An arginine at the end of a helix marks this site, with a row of exposed isoleucines leading up to it and a short strand alongside. The target is a pyridine nucleotide-disulphide oxidoreductase dimerisation domain-containing protein from Actinomycetota, and the binder is a nanobody. All structures and binding outcomes here are computed, and none comes from an experiment.

Target sequence: MLVSTHYYSDVAYGWALEDTTSFCKLLADRSTRTLVGAHIIGPHASSLIQQLIQGIRYDRTIDEMATGQYYIHPALGEVIENALLGFGAA

Starting nanobody: QVQLQESGGGLVQPGGSLRLSCAASGSISDALAMGWYRQVPGKERELVATININGNTRFADSARGRFTISRGNAKNTVYLQMNNLKPEDTAVYYCWSLWESPLLEGTWGQGTQVTVSS

Numbering runs sequentially along each chain, without an antibody scheme, and mutations are always in the binder. At the start, that arginine, target R57, forms a salt bridge with binder E100. Binder L32 and L104 cover the helix isoleucines, and binder R58 pairs with target D59 in the following loop.

## Step 1: A33R/L98V

It would seem that A33R/L98V leaves predicted affinity much higher. In CDR1, A33 has no stable contact, whereas R33 lies against target T34, hydrogen-bonds to the L35 backbone and forms a salt bridge with D59. In CDR3, the shorter V98 gives up leucine's contact with target I56 and only grazes V36. The arginine is the likelier contributor, though the two are not tested apart. Both carry forward.

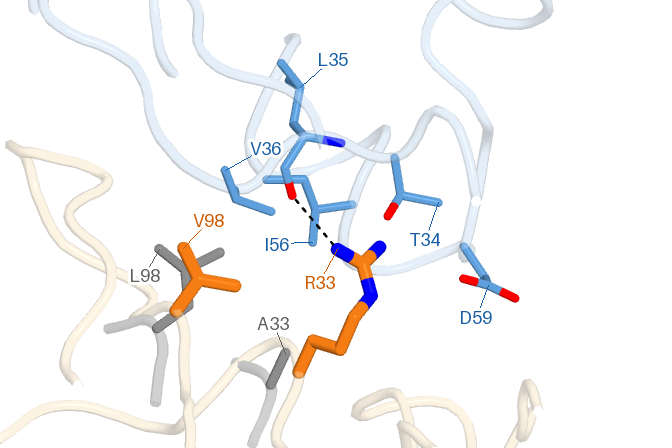
A33R/L98V near target T34, L35, V36, I56 and D59, with old side chains gray, new ones orange and target residues blue. Dashes in these pictures mark polar contacts in a single prediction; the text goes by what most predictions agree on, which may be fewer bonds.

## Step 2: I53L/N54Y/V98R

The computed verdict on I53L/N54Y/V98R is strongly detrimental. Beforehand, binder I53 in CDR2 rests on target R57, while N54 and V98 sit at the fringe of the interface. The variant cannot be placed reliably on the target, so there are no new contacts to show which mutation is responsible.

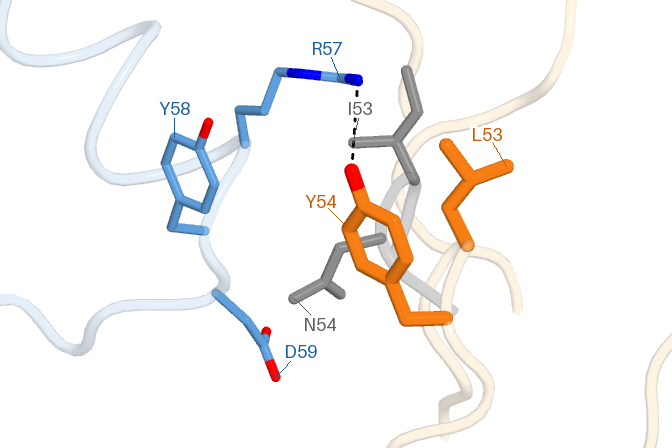
I53L and N54Y beside target R57, Y58 and D59.

## Step 3: D30N/N54Y/L104F

The model estimates that D30N/N54Y/L104F greatly diminishes binding, and it finds no dependable arrangement. Binder D30 has no lasting contact to lose, but L104 nestles among target A38, I49, L52, I53 and I56. Phenylalanine may be too bulky there, although N54Y, shared with step 2, is also a suspect.

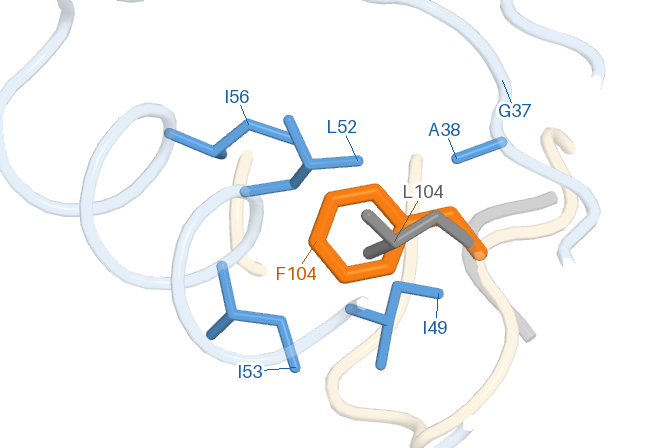
L104F among target A38, I49, L52, I53 and I56.

## Step 4: R33K/S101T/L103P

Relative to the best design so far, R33K/S101T/L103P probably binds much worse. K33 hydrogen-bonds to target T34 and touches I56, but loses arginine's links to L35 and D59. Lysine keeps the charge without the broad, hydrogen-bonding guanidinium group. T101 and P103 make little contact, and binder L104 slips off target I56, perhaps because proline reshapes CDR3.

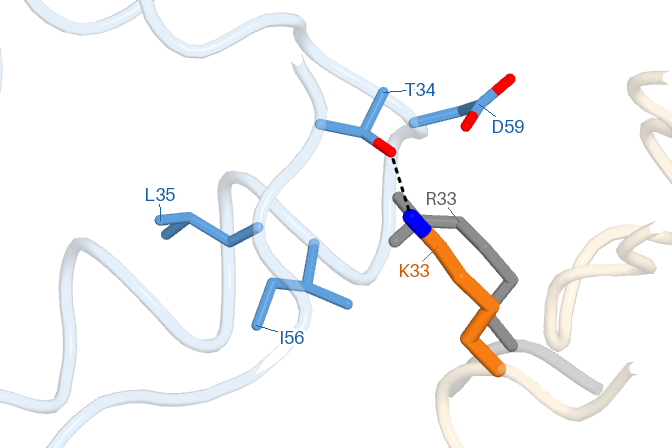
R33K near target T34, L35, I56 and D59.

## Step 5: N56D

With N56D, predicted association seems to deteriorate sharply, leaving no trustworthy complex. Binder N56 in CDR2 hydrogen-bonds to target D59. Aspartate removes the amide donor and brings like charges together, a plausible cost in this particular sequence.

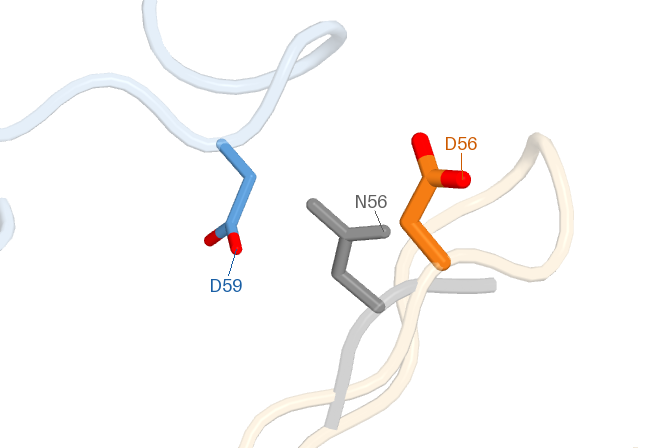
N56D next to target D59.

## Step 6: N54S/S101K/P102F

Due to N54S/S101K/P102F, the modelled interaction is badly undermined, and the binder's placement becomes uncertain. The original residues only brush the target: N54 near R57 to D59, S101 at I53 and P102 at I49. Such light contacts do not explain the loss.

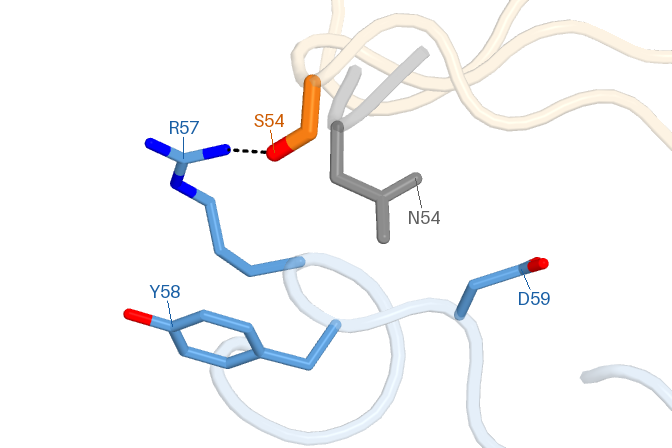
N54S beside target R57, Y58 and D59.

## Step 7: D30N/R33S/E100Q

It would seem that D30N/R33S/E100Q leaves predicted affinity far lower. No reliable structure emerges. Serine is too short to replace R33's reach to target L35 and D59, and neutral glutamine cannot reproduce E100's salt bridge with target R57. Either loss could matter.

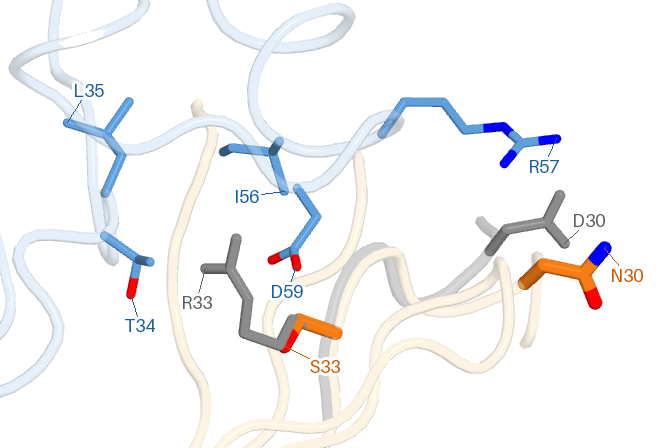
R33S and D30N, with target T34, L35, I56, R57 and D59.

## Step 8: G106A

For G106A, the computed verdict is beneficial. This CDR3 residue only skims target V36, both before and after, so contacts offer no explanation. Alanine may help by restricting a flexible backbone. The mutation joins the best design so far.

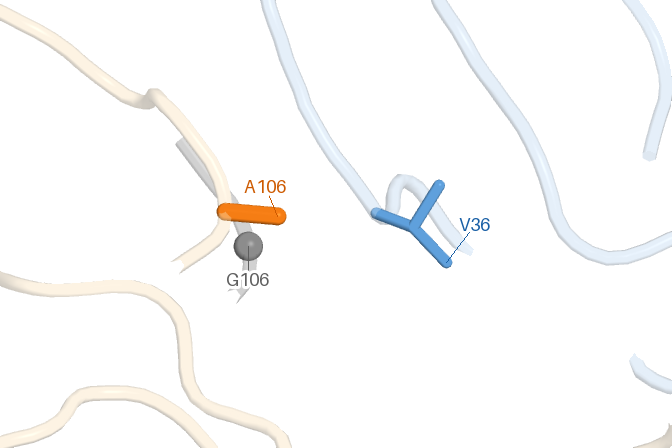
G106A near target V36.

## Step 9: R58V/S101F/L103F

The model estimates that R58V/S101F/L103F severely weakens binding, with no convincing complex. Binder R58 lies across target T32 and T34 and holds D59 through a salt bridge and a bond to its backbone. Valine has neither the length nor the charge for this, though the new CDR3 phenylalanines may share the blame.

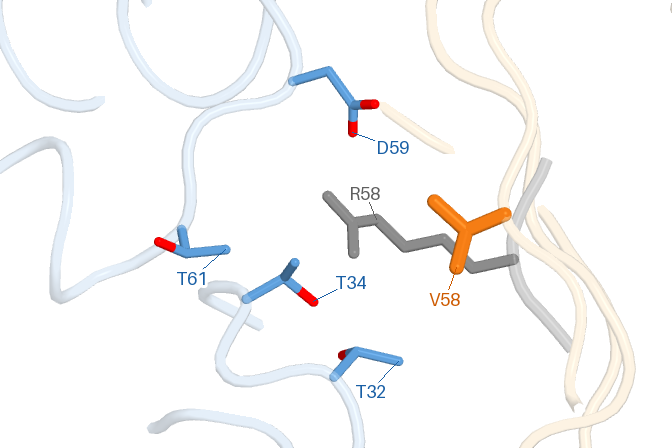
R58V near target T32, T34, D59 and T61.

## Step 10: V98Y

Relative to the best design so far, V98Y probably binds far worse. V98 makes only glancing contact with target V36 and I56, yet tyrosine leaves the binder without a credible position. Light contact need not mean spare room, and a rigid ring may not fit here.

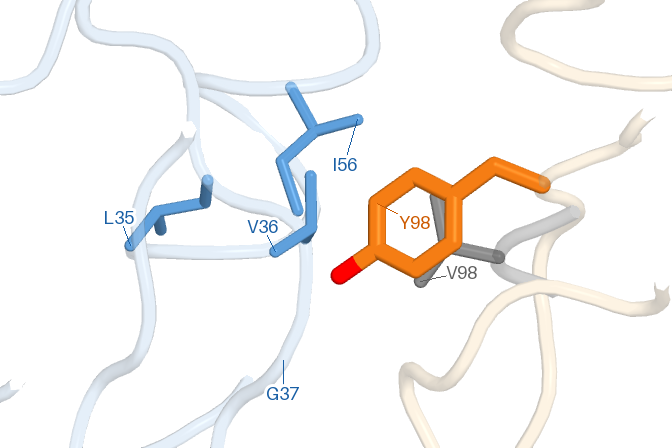
V98Y near target L35, V36, G37 and I56.

## Step 11: N56D/L103Y

With N56D/L103Y, predicted association seems to deteriorate greatly. Binder D56 sits against target D59, with like charges replacing the hydrogen bond, and binder R33 loses its salt bridge to that residue. Y103 brushes target A38, H39 and I49, little improvement on leucine's faint contact with I49.

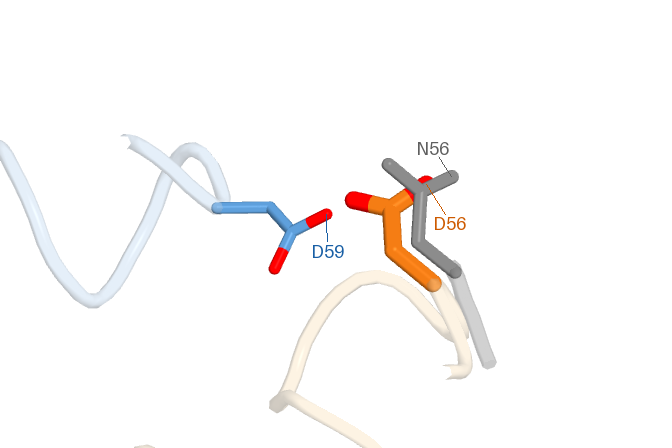
N56D facing target D59.

## Step 12: L103Y

Under L103Y alone, the modelled interaction is essentially undisturbed. Tyrosine, like leucine, only grazes target I49, and it is not kept. This points to N56D as the liability in step 11.

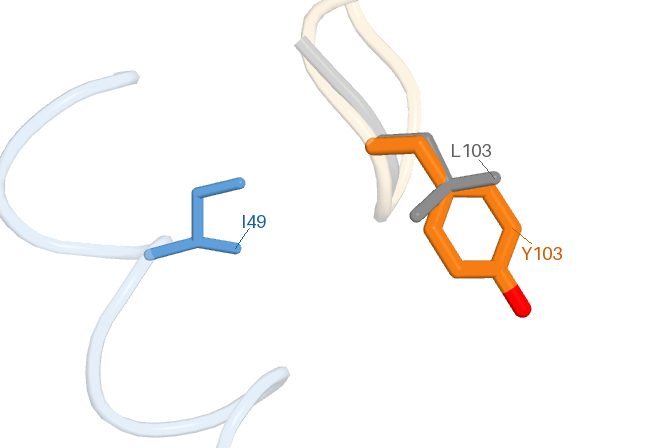
L103Y beside target I49.

## Step 13: N56D/P102N/L103Y

It would seem that N56D/P102N/L103Y leaves predicted affinity higher. Y103 now settles onto target S46 and I49, while N102 loses proline's slight contact with I49. Binder D56 still faces the like charge of target D59. Binder R33 again loses its salt bridge, but hydrogen-bonds to target T34 and leans on I56.

Only P102N separates this variant from step 11, so it makes the difference in this background. Removing proline may free CDR3 to seat the tyrosine, outweighing any repulsion at D56. All three mutations carry forward.

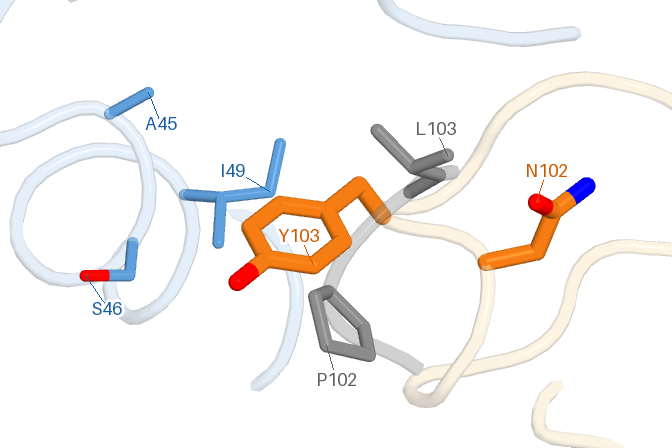
P102N and L103Y near target A45, S46 and I49.

## Step 14: I53E/N54E/R58S

The computed verdict on I53E/N54E/R58S is detrimental. Binder E53 gains a salt bridge with target R57, but E54 loses the hydrogen bond to that residue's backbone. S58 scarcely reaches target D59, which R58 held firmly, and binder R33 lets go of target T34 and L35. The new charge pair apparently cannot repay these losses.

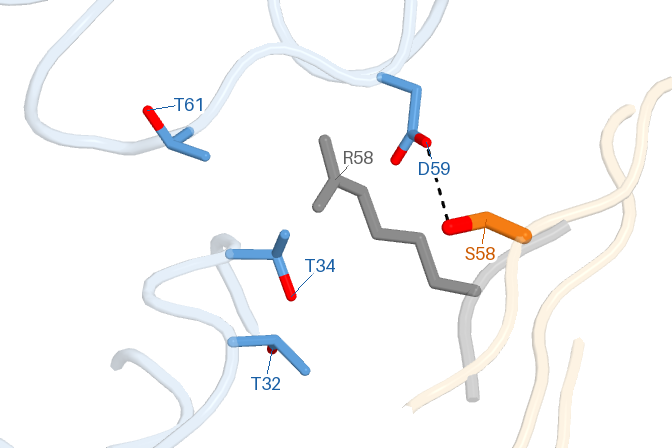
R58S near target T32, T34, D59 and T61.

## Step 15: R33I/F59Y/Y103L

The model estimates that R33I/F59Y/Y103L greatly diminishes binding. I33 keeps contact with target I56, but its hydrocarbon side chain cannot replace arginine's hydrogen bonds to T34 and L35. L103 lies on target H39 instead of S46 and I49, and binder Y59 loses phenylalanine's faint touch on target T32. The individual costs cannot be separated.

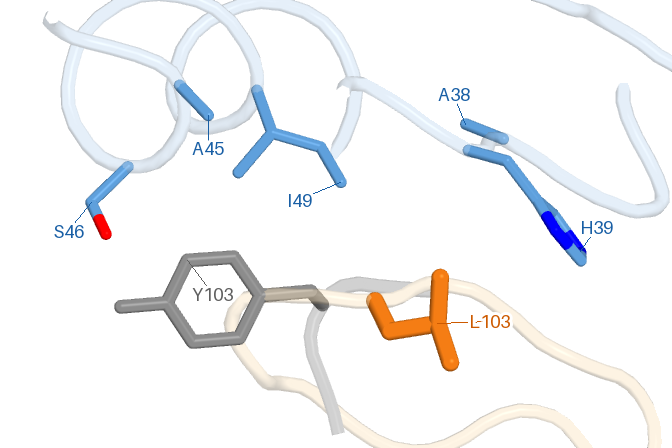
Y103L near target A38, H39, A45, S46 and I49.

## Step 16: L32F

Relative to the best design so far, L32F probably binds much worse, and no reliable complex forms in the prediction. Binder L32 in CDR1 fits against target I53, I56 and R57. Phenylalanine is also hydrophobic, so its size and flat shape are the likely problem.

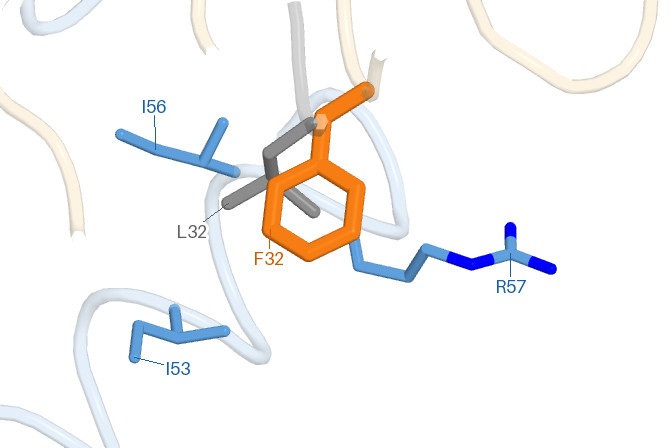
L32F against target I53, I56 and R57.

## What the target wants

The overall best is the step 13 design, carrying A33R/N56D/L98V/P102N/L103Y/G106A and predicted to bind far better than the start.

Final nanobody: QVQLQESGGGLVQPGGSLRLSCAASGSISDALRMGWYRQVPGKERELVATININGDTRFADSARGRFTISRGNAKNTVYLQMNNLKPEDTAVYYCWSVWESNYLEATWGQGTQVTVSS

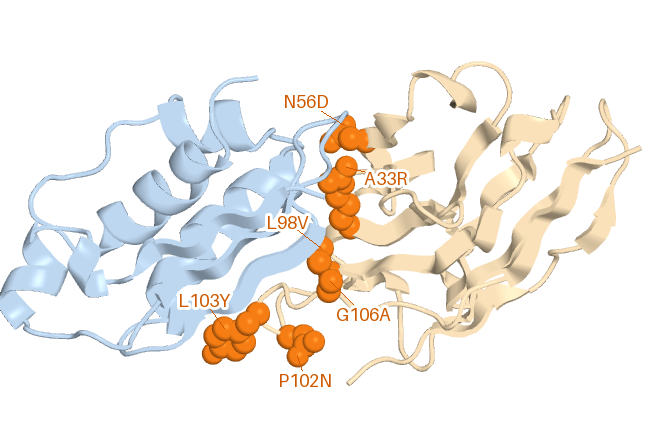
The whole final complex, with the target pale blue, the binder pale orange and side chains that differ from the start as orange spheres.

On the target helix, the predictions favor aliphatic side chains: binder L32 and L104 cover the isoleucines, and L104 also pairs its backbone with target A38. Binder E100 complements target R57, whose backbone hydrogen-bonds with binder N52 and N54. Along the loops, they favor arginine at binder 33, for target T34 and L35, and at binder 58, for target D59. Every variant replacing either arginine fares worse, though always with other mutations present.

In CDR3, the predictions favor alanine at 106, and asparagine at 102 together with tyrosine at 103. They argue against phenylalanine at binder 32, tyrosine at 98 and, less certainly, added bulk at 54 or 104. Aspartate at binder 56 is best treated as a risk, since it is tolerated only alongside P102N/L103Y and is never shown to help by itself.